The binder covered two stretches of the surface of a type II toxin-antitoxin system VapC family toxin from Armatimonas sp. Its extended N-terminal segment ran between target strands, while its helices lay against a helix near the target's N-terminus. All structures and binding effects came from computer models and their evaluation, not from experiments.

Target sequence: MSVLERGGTSALTLTLKLSALPDSQIVTTIISYEEQCKGWLAKTSREKDEVLIRAYLQLGQHLEIYAGMTVLPYDAAAYTIFQELQAQKLRVGTQDLKIAAIVLVNGATLLTRNTQDFSRVPNLNFADWTA

Starting binder: SLSAYGQDGMTYIVLPDRDDPEPPEPEEPLTPAERAAIGEEIFRNAWAVVSRDLGSTAEPTEADRAQARKYFDTLSDGQLLRLRAVIRERAAQ

Folding the sequences together gives this model.
Amino acid sequence: MSVLERGGTSALTLTLKLSALPDSQIVTTIISYEEQCKGWLAKTSREKDEVLIRAYLQLGQHLEIYAGMTVLPYDAAAYTIFQELQAQKLRVGTQDLKIAAIVLVNGATLLTRNTQDFSRVPNLNFADWTA
Amino acid sequence: SLSAYGQDGMTYIVLPDRDDPEPPEPEEPLTPAERAAIGEEIFRNAWAVVSRDLGSTAEPTEADRAQARKYFDTLSDGQLLRLRAVIRERAAQ
Repeated sequence: MSVLERGGTSALTLTLKLSALPDSQIVTTIISYEEQCKGWLAKTSREKDEVLIRAYLQLGQHLEIYAGMTVLPYDAAAYTIFQELQAQKLRVGTQDLKIAAIVLVNGATLLTRNTQDFSRVPNLNFADWTA
Repeated sequence: SLSAYGQDGMTYIVLPDRDDPEPPEPEEPLTPAERAAIGEEIFRNAWAVVSRDLGSTAEPTEADRAQARKYFDTLSDGQLLRLRAVIRERAAQ
């Protein structure tokens, strides 16, 4: 297995680029937390026995990971920008627009492989650091 | 959509650089041979970190090395030296 093929991206290049930045500059969003929680709640509602036990353990690990990071909030400013973006009917999913709004509020850069969708959001800075 | 950058499923956001000045350049420019040697050290240590984090025993290919060299070639001497220091620290953990 080549590192270049892991998850369809180059884990080495991403690791090098993230390592070149202070940890304080590398953050995530509350929307990302919500999306992962939805996945785990679906799993704990669906699974049984040993898989269910592991699902709850993983949910706990998820909490610990996010507790160790800076998580950007979806606040009133983000909500206002989200409404402005939504009104433009940009063919971008609702959750992705919330992420974009948070990124815009903070003058930040979104790291994503989904450059096609996010290119539709005006003034959004984004990059694919696996390319 | 969620980040596809790793097995953790996390979306990464980079905050604007307010207090991260460019690293100083060395007094004398690095020669191409020196840059190549530094790059090989960074690559070796970064490969070890990524392999450890992913639980992988894969050996690097020439394509992996070439991709890393392409990235290193975009860096100034000062940036390359800073990257070496950071990767050394992470490899030591």

Substitutions below are in the binder, and the residues they contact are the target's. Each round was compared with the parent sequence, the best design up to that point.

## Round 1: third helix

Ile87Lys replaced a side chain resting against target Leu16. Predicted affinity was lower, and the parent stayed. Lysine hydrogen-bonded to Ser19, but binder Val86 and Arg90 lost their contacts there. Removing nonpolar cover from Leu16 probably cost more than the new bond returned.

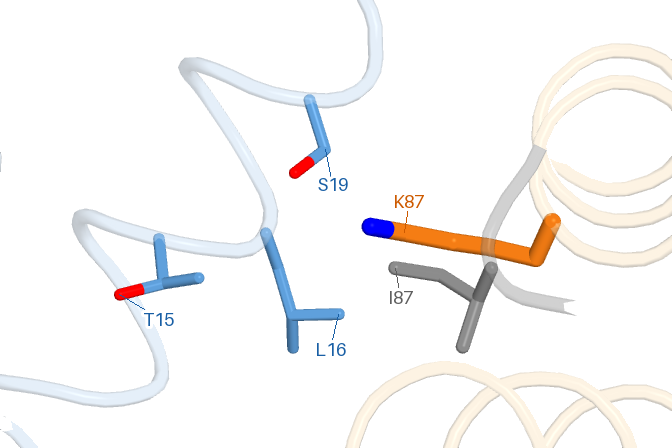
Ile87Lys near target Leu16 and Ser19, with the old side chain gray, the new one orange and target residues blue. Dashes in these pictures mark polar contacts in a single prediction; some don't hold up in repeat predictions, and the text doesn't count them.

## Round 2: first and second helices

Ala46Gly/Asp64Thr changed an alanine touching Leu16 and an aspartate grazing Ser2. Predicted affinity rose, and both were carried forward. Thr64 hydrogen-bonded to Thr9 and nestled against it, Gly46 only brushed Leu12, and binder Trp47 gained Gly8 and Leu12. This round alone could not divide the credit.

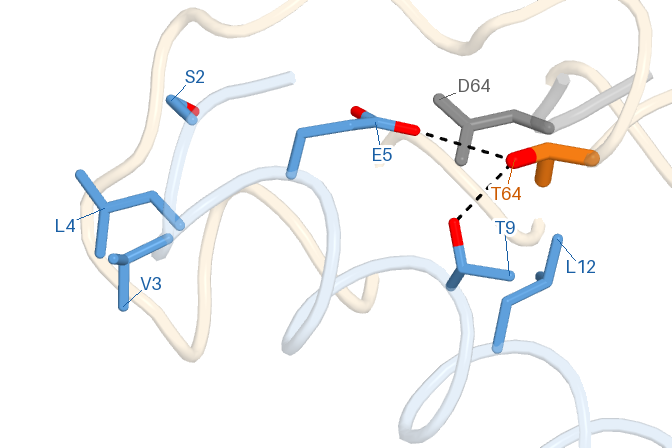
Asp64Thr with target Ser2, Glu5 and Thr9.

## Round 3: strand and first helix

In Ile13Asn/Phe43Leu, the strand isoleucine had contacted Val27, Thr29, Leu72, Val103 and Leu110, and the phenylalanine Leu12. The pair lowered predicted affinity and was dropped. Asn13 kept the backbone bond to Val27 but otherwise touched only Leu110, while Leu43 had no steady partner. Either loss of hydrophobic contact could have been responsible.

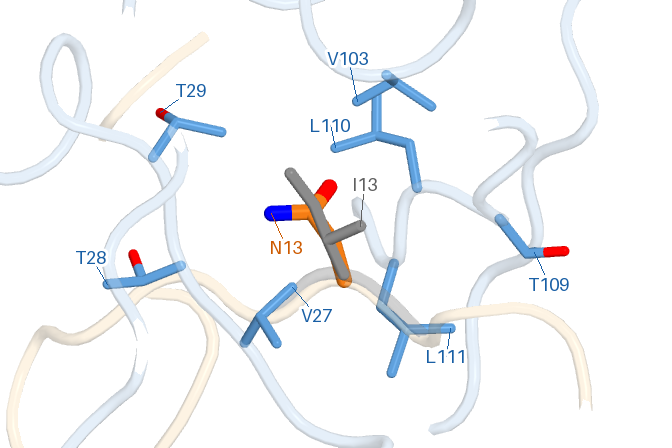
Ile13Asn among target Val27, Thr29, Val103 and Leu110.

## Round 4: first helix

Gly46Ala restored the methyl group where glycine had skimmed Leu12. Predicted affinity was essentially unchanged, so glycine stayed. Alanine regained Leu16 without evident benefit, suggesting that Asp64Thr had driven the gain in round 2.

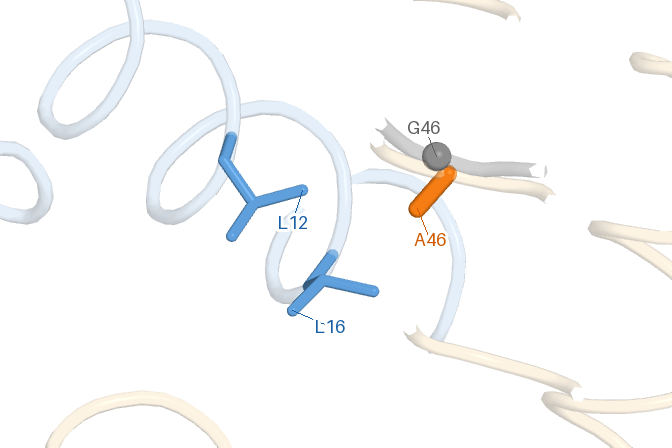
Gly46Ala beside target Leu12 and Leu16.

## Round 5: strand and following loop

Val14Met/Asp20Leu altered a valine lying against Leu21, Leu111 and Trp129 and an aspartate touching Pro22. Predicted affinity held level, and neither was kept. Met14 exchanged Leu111 for Gln25, Ile26 and Thr109, preserving its backbone bond to Thr109, while Leu20 met Gln25. The contacts seemed rearranged rather than improved.

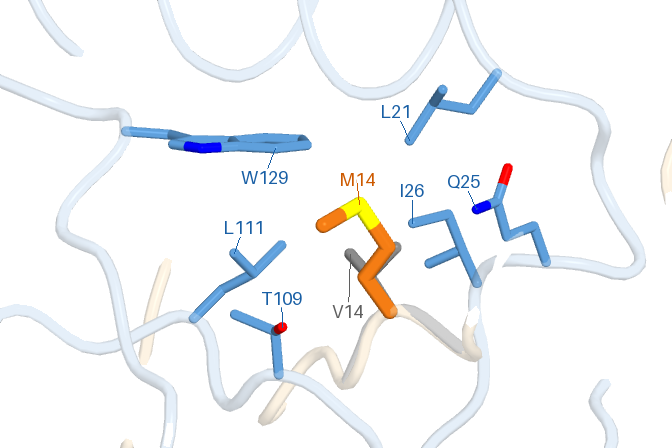
Val14Met with target Leu21, Ile26, Leu111 and Trp129.

## Round 6: loop after the strand

Asp19Gly removed a side chain with no steady target contact. Predicted affinity was higher, and this became the parent sequence. Glycine had no stable partner either, so contacts did not explain the gain. Added flexibility or reduced negative charge in this acidic loop may have helped.

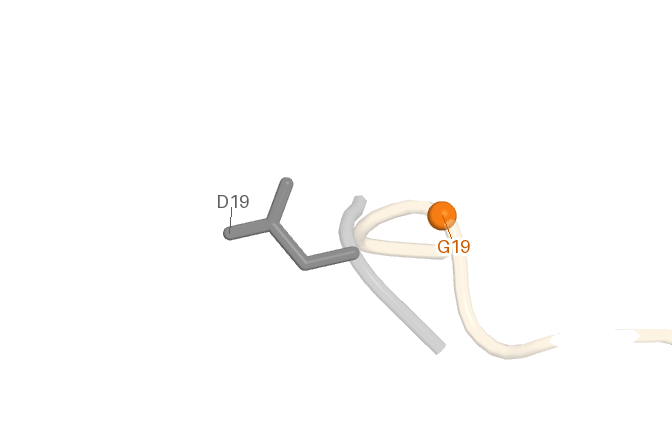
Asp19Gly, with no target residue close enough to draw.

## Round 7: N-terminus

Ser1Thr changed the first residue, which had no lasting partner. With predicted affinity about the same, serine remained. Threonine only grazed Asp96, probably too lightly to matter.

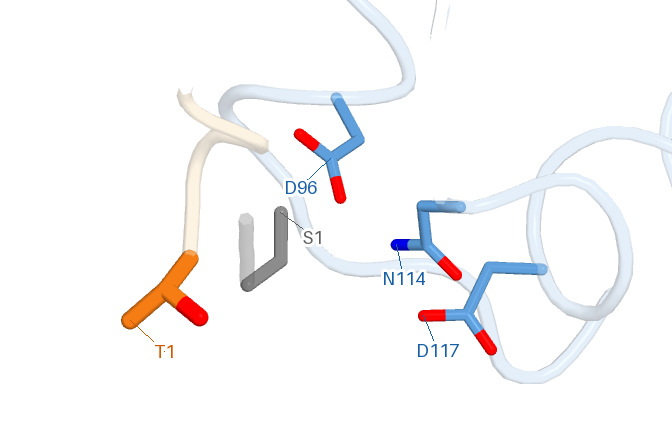
Ser1Thr near target Asp96, Asn114 and Asp117.

## Round 8: strand and first helix

Ile13Lys/Val50Ala replaced the isoleucine held by Val27, Thr29, Leu72 and Val103 and a valine touching Ala11 and Leu12. Predicted affinity fell sharply, and the parent stood. The pose shifted, with Lys13 bonding to the Leu111 backbone instead of Val27. Ala50 kept its partners, so a charge in a largely nonpolar pocket was the likelier cause, though it was not tested alone.

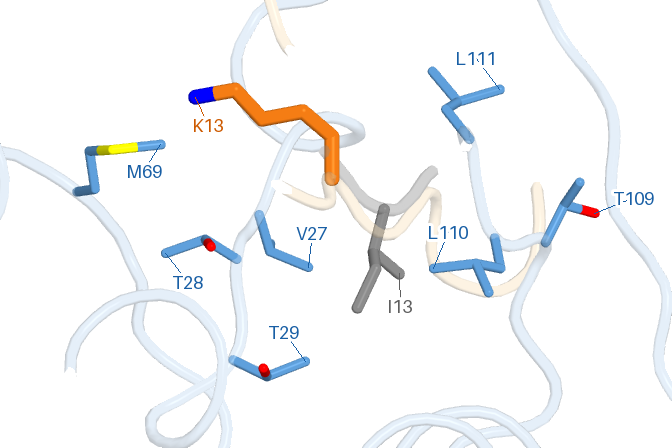
Ile13Lys with target Val27, Thr29 and Leu111.

## Round 9: N-terminal loop and third helix

Tyr5Ile/Val86His changed a valine against Ser19 and a tyrosine that touched Leu14, Leu111, Thr112, Arg113 and Thr130 and hydrogen-bonded to the Trp129 backbone. Predicted affinity barely moved, and neither was adopted. Ile5 kept all but the hydrogen bond, while His86 added one to the Ser19 backbone. The effects may have been small or offsetting.

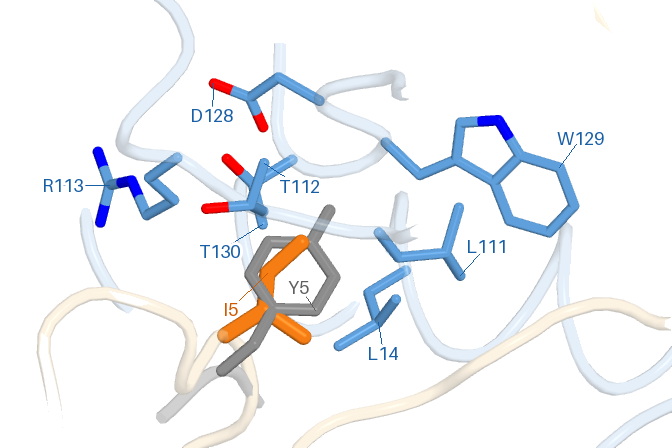
Tyr5Ile with target Leu14, Leu111, Arg113 and Trp129.

## Round 10: third helix

Arg90Tyr replaced a hydrogen-bond partner of Ser19. The result was similar predicted affinity, and arginine stayed. Tyrosine merely brushed Ser19 and Asp23, suggesting that the bond contributed little.

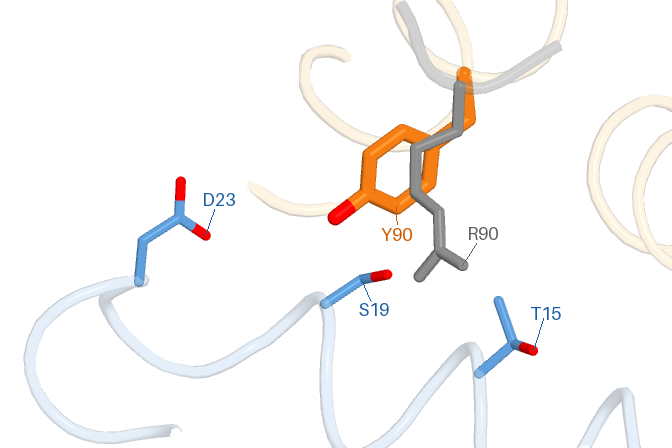
Arg90Tyr near target Ser19 and Asp23.

## Round 11: both ends

Ser3His/Arg90Gln combined a position lacking steady contacts with the arginine bonded to Ser19. Predicted affinity was again comparable, leaving the parent in place. His3 found no partner and Gln90 kept the bond, which apparently needed no positive charge.

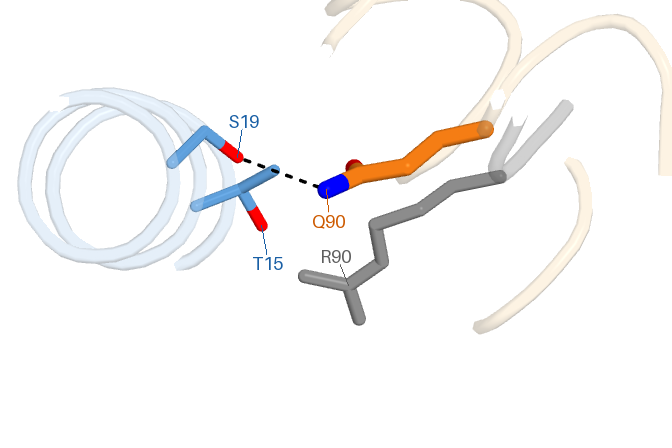
Arg90Gln near target Thr15 and Ser19.

## Round 12: strand

Val14Met, alone this time, replaced the valine against Leu21, Leu111 and Trp129. It made no clear difference to predicted affinity and was not kept. Methionine made the same contacts as in round 5, so the site seemed to accept either nonpolar shape.

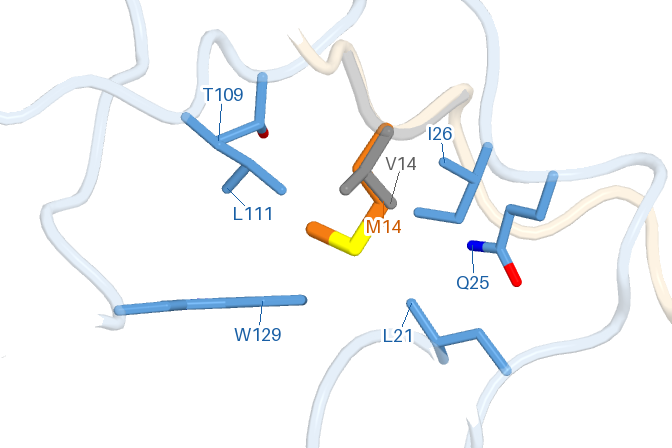
Val14Met among target Leu21, Gln25, Ile26 and Trp129.

## Round 13: loop after the strand

Pro16Tyr replaced a proline tucked against Gly107 and Ala108. Predicted affinity was far lower, and proline stayed. In a shifted pose, Tyr16 reached Val27, Leu72 and Asn106 and bonded to the Gln25 backbone, while binder Met10 lost Thr28 and Tyr66. The larger ring, or the loss of proline's rigidity, probably displaced the strand.

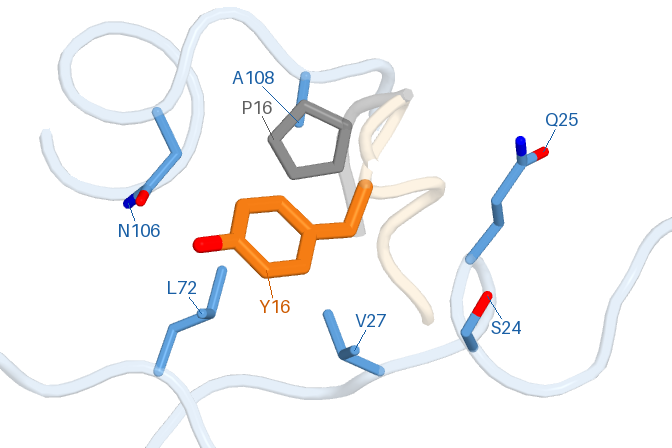
Pro16Tyr with target Gln25, Val27, Leu72 and Asn106, the old binder laid onto the new pose.

## Round 14: first helix

Leu54Ile altered a residue lightly touching Gly8 and Ala11. Predicted affinity stayed level, and leucine was retained. Isoleucine skimmed Gly7 and Gly8, consistent with a peripheral position.

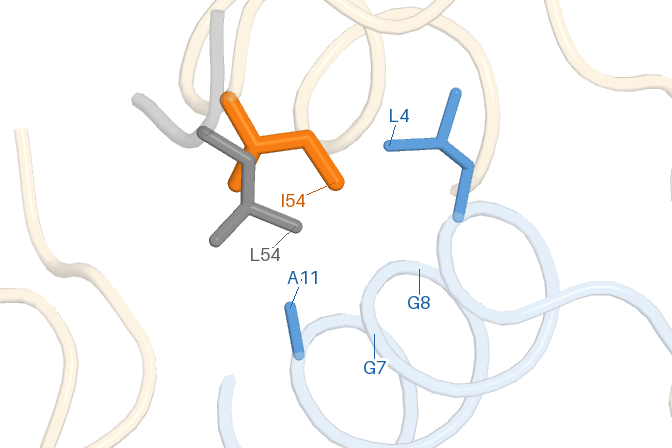
Leu54Ile near target Gly7, Gly8 and Ala11.

## Round 15: strand and second helix

Val14Met/Thr64Asp revisited the valine against Leu21, Leu111 and Trp129 and the threonine engaging Thr9. Predicted affinity dropped, and the pair was discarded. Met14 repeated its earlier contacts, while Asp64 kept the hydrogen bond to Thr9 but lost the close packing. Since methionine alone had been neutral, aspartate was the likely cause, perhaps through its charge or the missing methyl group.

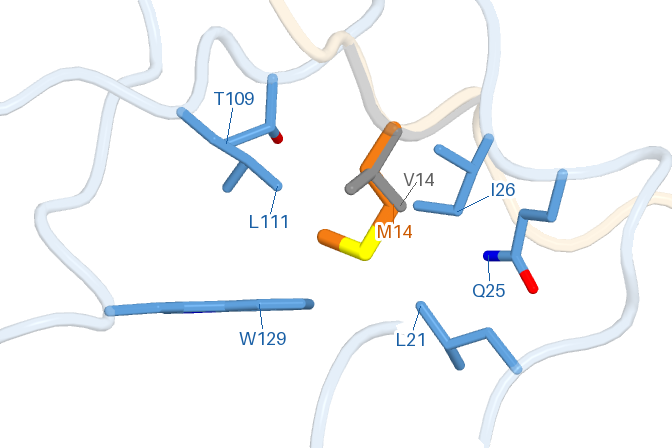
Val14Met with target Leu21, Thr109 and Trp129.

## Round 16: loop and third helix

In Leu15Glu/Arg82Lys, the leucine had rested against Gln25 and Val27 and bonded to Gln25 through its backbone, while the arginine had bonded to the Ser19 backbone. Predicted affinity fell steeply, and the parent remained. The model could not place this variant reliably, leaving no contacts to interpret. A charge beside Val27 was the more drastic change, but neither substitution was isolated.

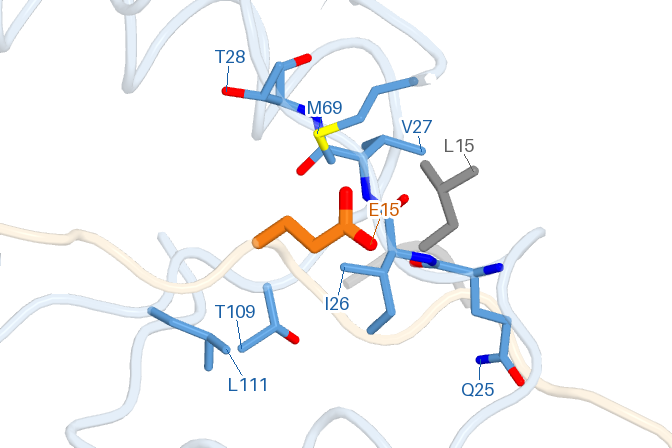
Leu15Glu near target Gln25 and Val27, the variant laid onto the earlier design's pose.

## Round 17: second helix

Tyr71Phe removed the hydroxyl from a ring lying against Leu16 and Lys17. Predicted affinity was higher, and the substitution joined the parent sequence. Phenylalanine kept both partners and added Ala20. The hydroxyl had made no hydrogen bond to the target, so a fully nonpolar ring probably suited this patch better.

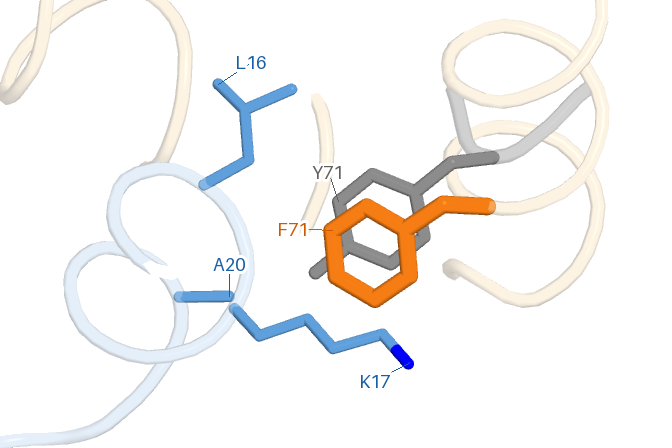
Tyr71Phe with target Leu16, Lys17 and Ala20.

## Round 18: strand

Tyr12Phe/Ile13Pro changed a tyrosine contacting Leu18, Ile26, Met69 and Leu111 and an isoleucine contacting Val27, Thr28, Thr29, Val103 and Leu110. Predicted affinity was much lower, and both were rejected. Pro13 kept those partners, but Phe12 retained only its backbone bond to Leu111, and binder Met10 lost Tyr66 and Met69. Proline may have distorted the strand, though the missing hydroxyl could also have mattered.

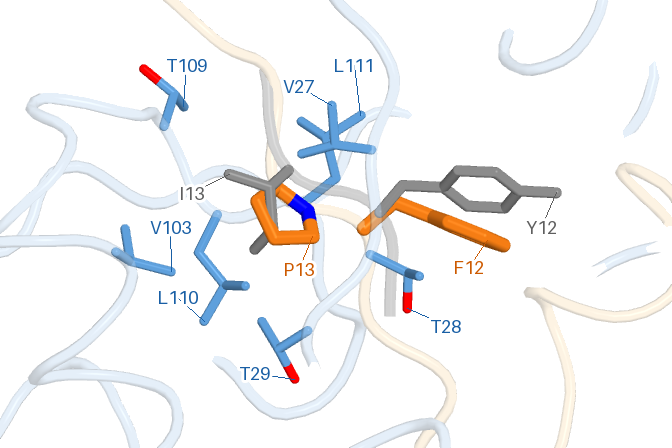
Tyr12Phe/Ile13Pro with target Val27, Val103, Leu110 and Leu111.

## What the predictions favored

The best design came from round 17 and carried Asp19Gly/Ala46Gly/Asp64Thr/Tyr71Phe. Its interface was confidently modelled, and its predicted affinity was far higher than the starting binder's.

Final binder: SLSAYGQDGMTYIVLPDRGDPEPPEPEEPLTPAERAAIGEEIFRNGWAVVSRDLGSTAEPTEATRAQARKFFDTLSDGQLLRLRAVIRERAAQ

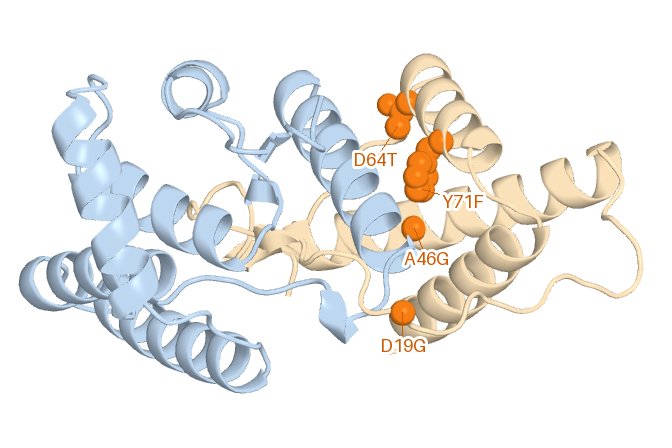
The final complex, with the target pale blue, the binder pale orange and side chains that differ from the start as orange spheres.

The predictions favored an intact binder segment from Tyr12 to Pro16, with backbone bonds to target Leu111, Val27, Thr109 and Gln25. It needed largely nonpolar side chains: tyrosine at 12, isoleucine at 13, valine or methionine at 14, leucine at 15 and proline at 16.

Against the target helix, they favored hydrophobic cover of Leu12 and Leu16 by binder Phe43, Trp47, Val50, Phe71, Phe72 and Ile87, with binder Thr64 meeting Thr9. Glycine was preferred to aspartate at binder position 19, while positions 1, 46, 54 and 90 tolerated the changes tried.

The changes to avoid were lysine at binder position 87, aspartate at 64 and tyrosine at 16. Polar residues or proline at 13 and a charge at 15 also looked unfavorable, although these were tested only alongside other substitutions.